# Side-chain replacements in an antibody Fv against pyridoxamine 5'-phosphate oxidase

The target was pyridoxamine 5'-phosphate oxidase from Bacillota.

Target sequence: MDEVLKFLTDNKVFYLATVNGDAPALRPFGFAMKYNNKLYFCTANTKNVYKQLKANPKMQISATSPEGKWLRLNGKAVFNTSKESQEAVLNTMPMLKNMYTVGDPTFETFYIDQADATFYDMQGNSHNVKF

Starting Fv, numbered sequentially along each chain: VH: EVQLVESGGGLIQPGGSLRLSCVVSGFTISKYKMSWIRQAPGKGLEWVSVILRGGKTYYADSVKGRFTISRDSSQNTLYLQMNSLRAEDTAVYYCARVVNGLDAWGQGTLVTVSS VL: DIQMTQSPSPLSASVGDRVTITCQASQDILDELNWYQQKPGKAPKLLIHDQEPHDAGVPSRFSGSGSGTDFTFTISSLQPEDIATYYCQQSYNNPLTFGGGTKVEIK

Here is the predicted structure of the unmutated complex.
């Protein structure tokens, strides 16, 4: 898990894929944290990504580094929002305090469950981490 | 059935004060972020202020210290208290609800600041 | 504050033309950019949020695309009722700044 968090954080922007009916949907994300020994993300429950993950929790993340290394991460979204998890998000990325407060009912946190991460390089090498 | 209606605009001298009201219907104001946006005649849109669901407020630098956003949940009404008005505050003022962007707008109220 | 630069302004096109309006942010805002339509004498109307139609009532000829700093609003086939000024707005961080607007006219 720590290697995945470091890769996502070092490369700042990563892309999160969801199932939208019978089609894929994809958008950039800029936040990840370790919280209660899980890899957490955040969104608003008014957004399409939330509605899509509630309808089908299957998700994939992809990220790349400037050196041409990349990550493919599969798993399932589990929404687990509390005032404590919201506070953890705002402490991890204080800029989000401009948009959210603790206790905002639209502010959602979720972690990836059954995570299966594969790291690739430009030489055809790979390694896998599960969590 | 969502409606927002602004009132309280008018002609005022520089240095004066005005309070704008925005009465909403079709939703409970305290359950949403609410915003004021203004548009000077013939000009583009300028974000003015927002009140978050929890009551925290933010302002554009151009109005900070002079304008105060507030709400009264019992009357389902948003307010903008405008003090120390300047000629550059002349604009149509819109109230808007914030969900995914500004998804519902009022029709606006004109504020003219002139000698 | 995040600066939003919108072009062109103004824009003239014929009915049936593909119209493209661009918006550039001064920093990375992910996909958090909205598009509004404002007809003369009316309040703005939200068409696109986060590069997706606001609701099913938005005509399919309107679309938004882009991420990061560069964004595009497209009208695939311009109709007479599309005469309006179009604004982009970032929703990434307060203050939620607008672009300068693009007035679309029929020539």
């Amino acid at each position: 898990m720590d290697e995945v968090l470091k890769f996502l954080t070092d490369n700042k922007v990563f892309y999160l894929a969801t199932v939208n009916g019978d089609a894929p949907a994809l958008r950039p994300f800029g936040f990840a944290m370790k919280y209660n020994n899980k890899l957490y993300f955040c969104t608003a429950n008014t957004k399409n990504v939330y509605k899509q993950l509630k309808a089908n929790p299957k998700m994939q993340i992809s990220a790349t580094s400037p050196e041409g290394k990349w990550l493919r991460l599969n798993g399932k979204a589990v929404f687990n929002t509390s005032k404590e998890s919201q506070e953890a998000v705002l402490n991890t990325m204080p800029m989000l305090k401009n948009m959210y407060t603790v206790g905002d009912p639209t502010f959602e946190t979720f972690y990836i469950d059954q995570a299966d991460a594969t790291f690739y390089d430009m030489q055809g090498n790979s390694h896998n981490v599960k969590f | 059935e969502v409606q927002l209606v602004e009132s309280g605009g008018g002609l005022i001298q520089p240095g004066g004060s005005l309070r704008l009201s925005c009465v909403v219907s079709g939703f409970t104001i305290s359950k949403y972020k609410m915003s004021w946006i203004r548009q000077a005649p013939g000009k583009g849109l300028e974000w003015v202020s927002v009140i978050l669901r929890g009551g925290k407020t933010y302002y554009a630098d151009s109005v900070k210290g002079r304008f105060t956003i507030s709400r009264d949940s019992s009357q389902n009404t948003l307010y903008l208290q405008m003090n120390s008005l300047r000629a550059e505050d002349t604009a149509v003022y819109y109230c808007a609800r914030v969900v995914n962007g500004l998804d519902a707008w009022g029709q606006g109220t004109l504020v003219t600041v002139s000698s | 504050d995040i600066q939003m630069t919108q072009s062109p302004s103004p824009l003239s096109a014929s009915v049936g033309d593909r119209v493209t309006i661009t918006c550039q942010a001064s920093q990375d805002i992910l996909d958090e950019l909205n598009w509004y339509q404002q007809k003369p004498g009316k309040a703005p109307k939200l068409l696109i949020h986060d590069q997706e139609p606001h609701d099913a009532g938005v005509p399919s000829r309107f679309s938004g695309s882009g991420s990061g700093t560069d964004f595009t609003f497209t009208i695939s086939s311009l109709q007479p009722e599309d005469i309006a000024t179009y604004y982009c707005q970032q929703s990434y961080n307060n203050p939620l700044t607008f672009g300068g607007g693009t007035k679309v006219e029929i020539k």

All structures here were predicted, and the binding outcomes were computed from them rather than measured.

## Round 1: light E32->D

With light E32->D, predicted target engagement was comparable to that of the starting design. Both side chains formed a salt bridge with target K47, suggesting that charge mattered more than reach. The starting design remained the current lead.

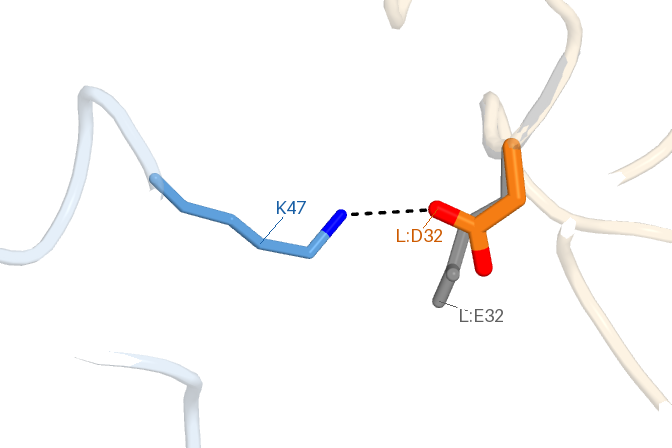
Light E32->D beside target K47, with the old side chain gray, the new one orange and the target blue. These views use one predicted model apiece and draw its polar contacts as dashes; the description keeps to bonds found in a majority of the models.

## Round 2: heavy Y58->A

Modelled binding by the heavy Y58->A variant resembled that of the current lead, which stayed. Tyrosine had hydrogen-bonded to the target K97 backbone and rested against N98, whereas alanine made no lasting contact. Heavy R53 gained a salt bridge to target D104 and a hydrogen bond to T106, possibly compensating.

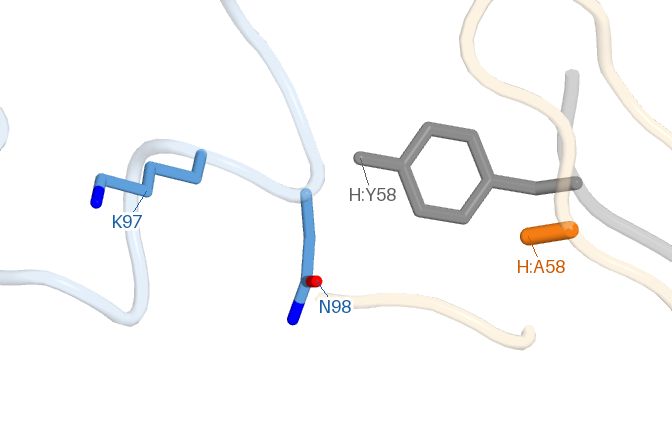
Heavy Y58->A with target K97 and N98.

## Round 3: light D31->V and light N94->W

Together, light D31->V and N94->W left the predicted hold far looser and were dropped. The aspartate had touched target P28, while the asparagine had bonded to the target N98 backbone and contacted M99. The variant could not be placed reliably, so its contacts offered no explanation.

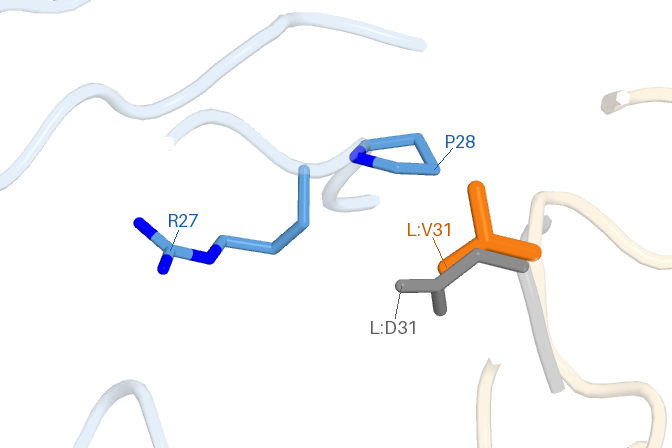
Light D31->V, superimposed on the earlier pose, with target R27 and P28.

## Round 4: heavy N100->Y and light Y92->N

For predicted binding, heavy N100->Y with light Y92->N was very harmful. Heavy N100 had hydrogen-bonded to both backbone and side chain of target T46. Tyrosine still lay against that threonine but bonded to target K51 instead.

At light 92, a ring against target M95 gave way to an asparagine that only grazed M99. Heavy K33 and light N93 also lost hydrogen bonds. Either replacement could have been responsible, and neither was kept.

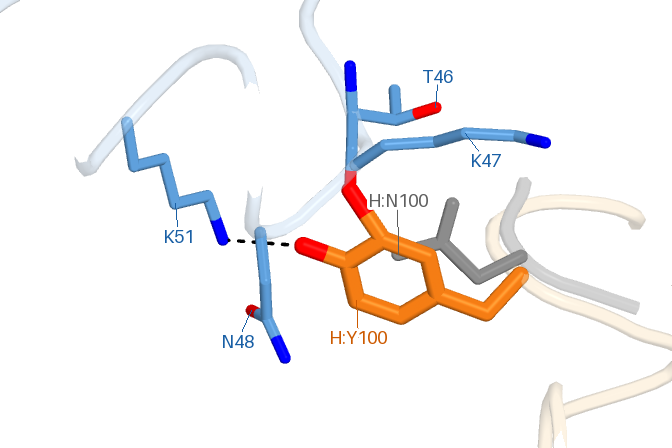
Heavy N100->Y with target T46, K47, N48 and K51.

## Round 5: heavy Y58->H

Heavy Y58->H improved computed target engagement and entered the current lead. Histidine stayed against target N98, but the hydrogen bond moved from the backbone of K97 to that of N98. Heavy K56 took over the target K97 backbone, so the smaller polar ring may have let both side chains engage this helix.

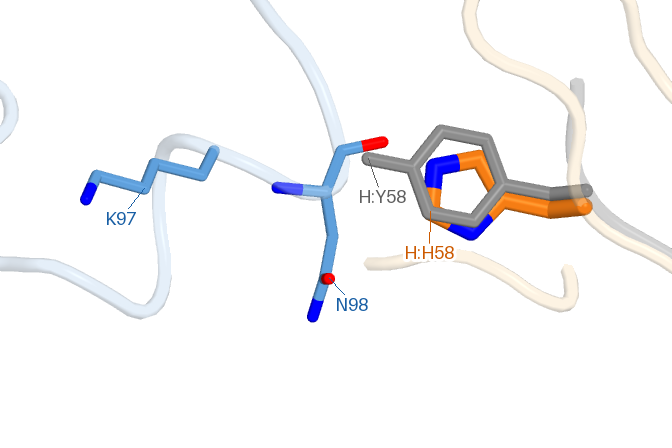
Heavy Y58->H with target K97 and N98.

## Round 6: heavy N100->L

Predicted binding by the heavy N100->L variant trailed far behind the current lead, and it was discarded. Leucine touched target T46 and K47 but could not reproduce the amide's hydrogen bonds to T46. Heavy L52, R53 and V99 also lost packing contacts, suggesting that a nonpolar group at this polar site disturbed the wider fit.

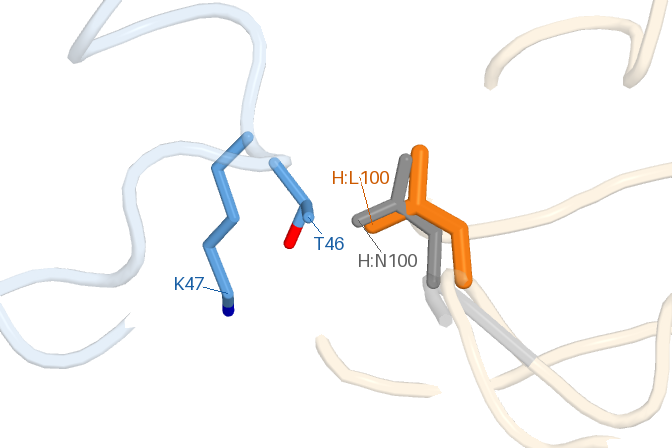
Heavy N100->L with target T46 and K47.

## Round 7: heavy R53->Y

Heavy R53->Y tightened the modelled hold and was carried forward. In the current lead, arginine had lain along target D104, P105 and T106, with a salt bridge to D104 and a hydrogen bond to T106. Tyrosine covered target G103, D104 and P105, and its backbone bonded to T101.

Heavy K33 now supplied the salt bridge to target D104. The gain plausibly came from laying a ring on this loop while keeping its charge paired.

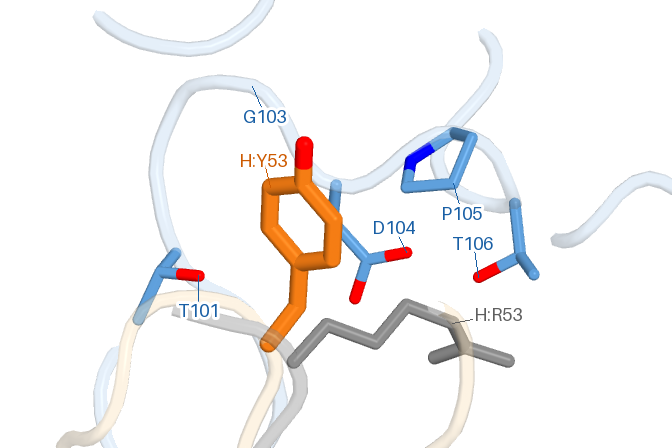
Heavy R53->Y with target T101, G103, D104, P105 and T106.

## Round 8: light H49->T

For predicted binding, light H49->T was inconsequential, and it was not retained. Neither residue at this framework position made steady contact with the target. Heavy N100 lost its hydrogen bonds to target T46 without evident cost, so those bonds alone probably did not explain round 6.

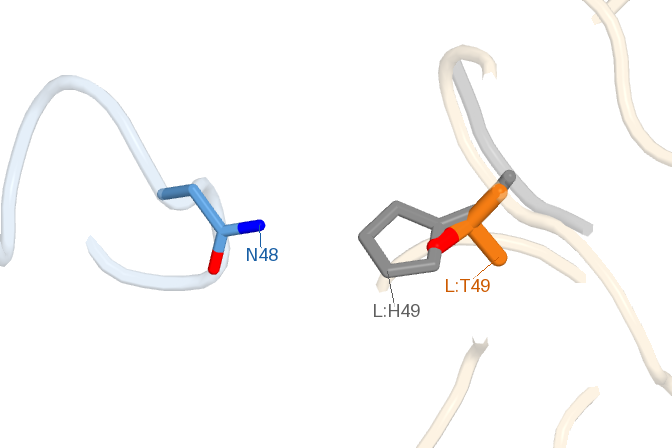
Light H49->T with target N48.

## Round 9: light Y92->F

Light Y92->F gave computed engagement comparable to the current lead's. Both rings sat against target M95, and since methionine packs well with aromatic faces, the hydroxyl appeared dispensable. Tyrosine stayed.

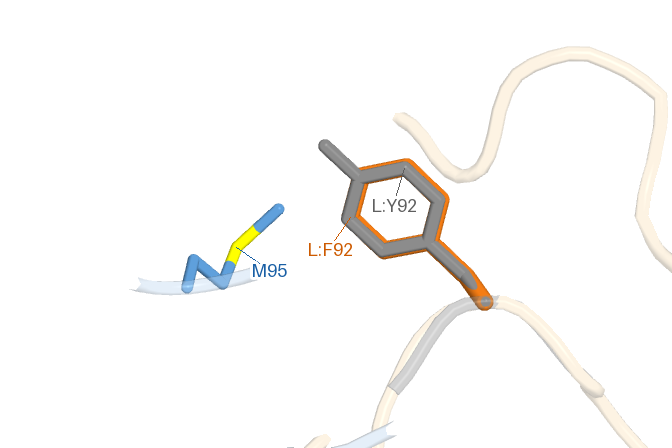
Light Y92->F with target M95.

## Round 10: light Q51->V and light N94->L

Predicted binding with light Q51->V and N94->L surpassed that of the current lead, and both were adopted. Light 51 had no stable target contact before or after. At light 94, leucine gave up the hydrogen bond to the target N98 backbone and nestled against N98 and M99.

Heavy K33 gained contact with target M99 as light L96 lost it, and heavy H58 and light E52 lost their hydrogen bonds. Better nonpolar packing around the methionine may have outweighed those losses, but neither replacement was tested alone.

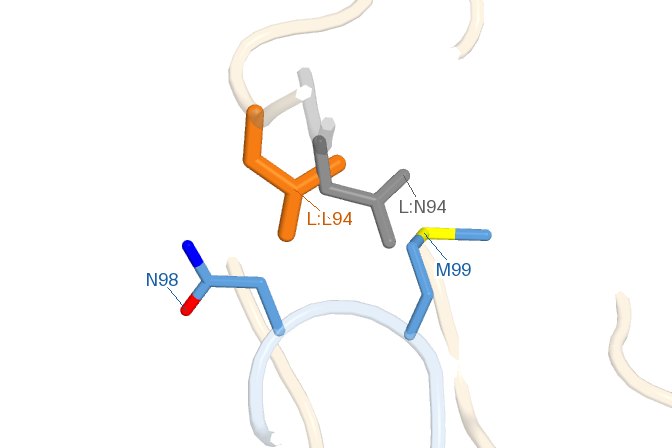
Light N94->L with target N98 and M99.

## Round 11: heavy Y53->F

Heavy Y53->F left the expected hold as it was, and the current lead stood. Phenylalanine preserved the backbone bond to target T101 and the packing on G103, D104 and P105, none of which needed a hydroxyl.

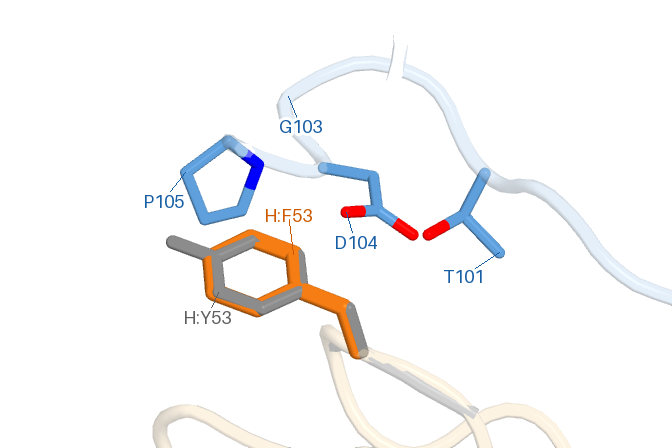
Heavy Y53->F with target T101, G103, D104 and P105.

## Round 12: heavy K33->L and heavy N100->Y

For modelled binding, heavy K33->L with N100->Y was severely harmful, and the pair was rejected. It removed the amine that engaged target D104 and the M99 backbone, along with the amide that bonded to target T46. No trustworthy pose emerged, so the damage could not be apportioned.

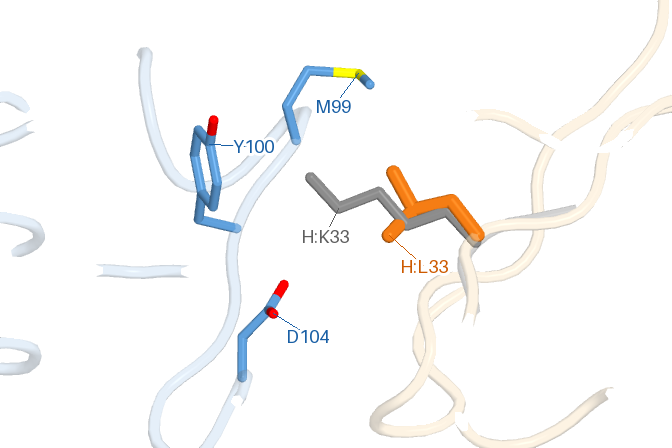
Heavy K33->L, superimposed on the earlier pose, with target M99, Y100 and D104.

## Round 13: heavy H58->M

After heavy H58->M, predicted engagement was about level with the current lead, so histidine remained. By then histidine was only leaning on target N98, which methionine also did. Heavy K33 lost its packing against target M99 with no clear penalty.

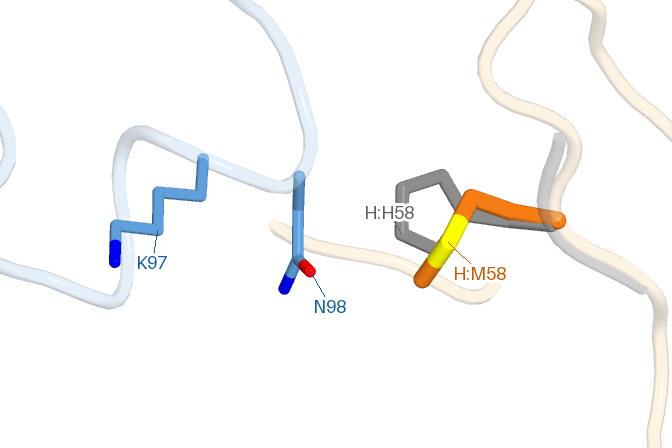
Heavy H58->M with target K97 and N98.

## Round 14: heavy K33->S

Computed binding by the heavy K33->S variant trailed that of the current lead, so lysine was kept. Lysine had touched target M99, bonded to its backbone and paired with D104. Serine made no persistent contact, presumably being too short and lacking the charge. Heavy K56 also lost its packing against target T101.

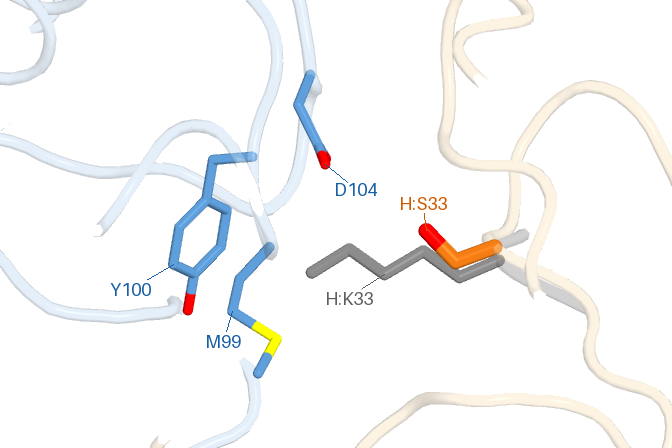
Heavy K33->S with target M99, Y100 and D104.

## Round 15: heavy Y53->H

Heavy Y53->H left the predicted hold essentially unchanged and was not adopted. Histidine kept the backbone bond to target T101 and still covered D104 and P105, trading contact with G103 for a hydrogen bond to D104. The loop seemed to accept several kinds of flat ring.

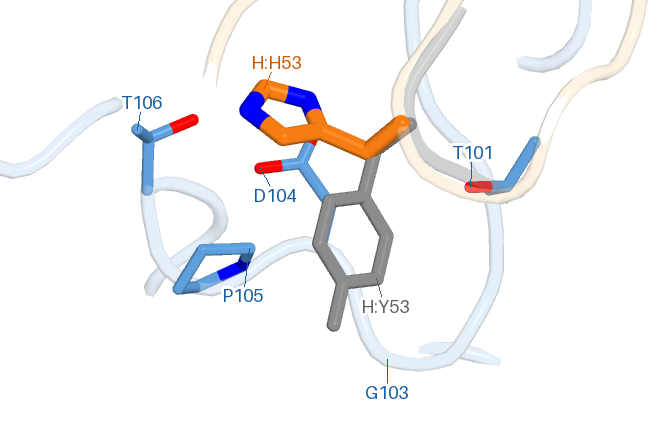
Heavy Y53->H with target T101, G103, D104, P105 and T106.

## Round 16: heavy V98->I and heavy V99->L

For expected binding, heavy V98->I with V99->L made little difference, and neither was kept. Isoleucine settled against target M99, which valine had only brushed, while leucine maintained the contact with target T46. The extra bulk was apparently tolerated without benefit.

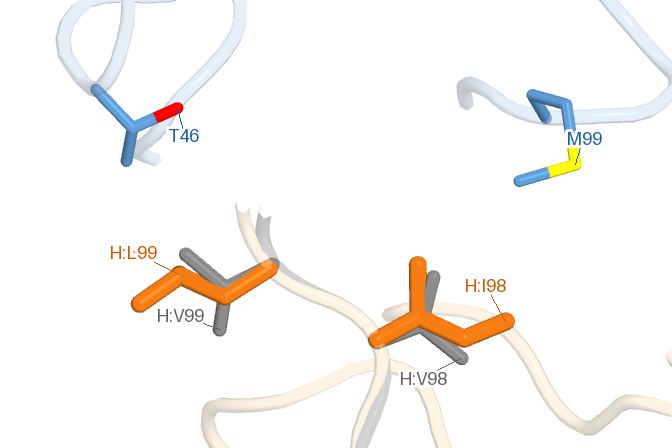
Heavy V98->I and V99->L with target T46 and M99.

## The final design

The best design came from round 10 and carried heavy R53->Y and Y58->H with light Q51->V and N94->L. Its interface was confidently modelled, and its predicted binding was far better than the starting design's.

Final Fv: VH: EVQLVESGGGLIQPGGSLRLSCVVSGFTISKYKMSWIRQAPGKGLEWVSVILYGGKTHYADSVKGRFTISRDSSQNTLYLQMNSLRAEDTAVYYCARVVNGLDAWGQGTLVTVSS VL: DIQMTQSPSPLSASVGDRVTITCQASQDILDELNWYQQKPGKAPKLLIHDVEPHDAGVPSRFSGSGSGTDFTFTISSLQPEDIATYYCQQSYNLPLTFGGGTKVEIK

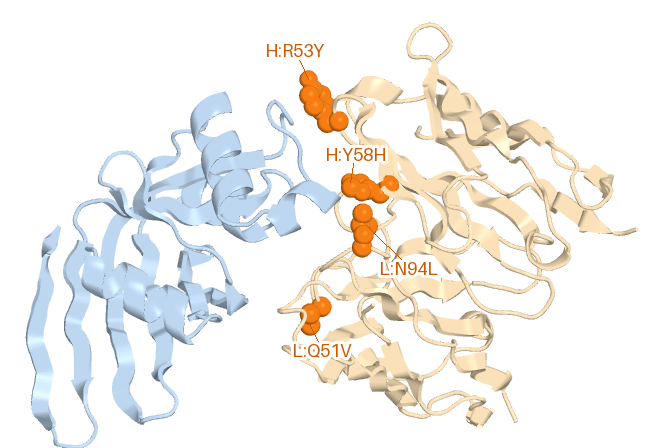
The final complex, with the target pale blue, the binder pale orange and the replaced side chains as orange spheres.

## What this target wants from a binder

The predictions favored a long, positive side chain at heavy 33, reaching target D104 and the M99 backbone. At heavy 53 they favored a ring against the loop around target P105, with tyrosine, phenylalanine and histidine faring alike.

Along the target helix bearing M95, N98 and M99, they accepted tyrosine or phenylalanine at light 92 and histidine or methionine at heavy 58. Leucine at light 94 was favored, though tested only alongside valine at light 51.

Near target T46, they preferred asparagine at heavy 100. Acids at light 32 and 50 paired with target K47, and either acid served at light 32. Light L30 and N93 and heavy L52 and K56 also carried contacts but were never varied.

The predictions argued directly against leucine at heavy 100 and serine at heavy 33. Tyrosine at heavy 100 fared badly in both its pairings, as did light V31 combined with light W94, although none of those replacements was isolated.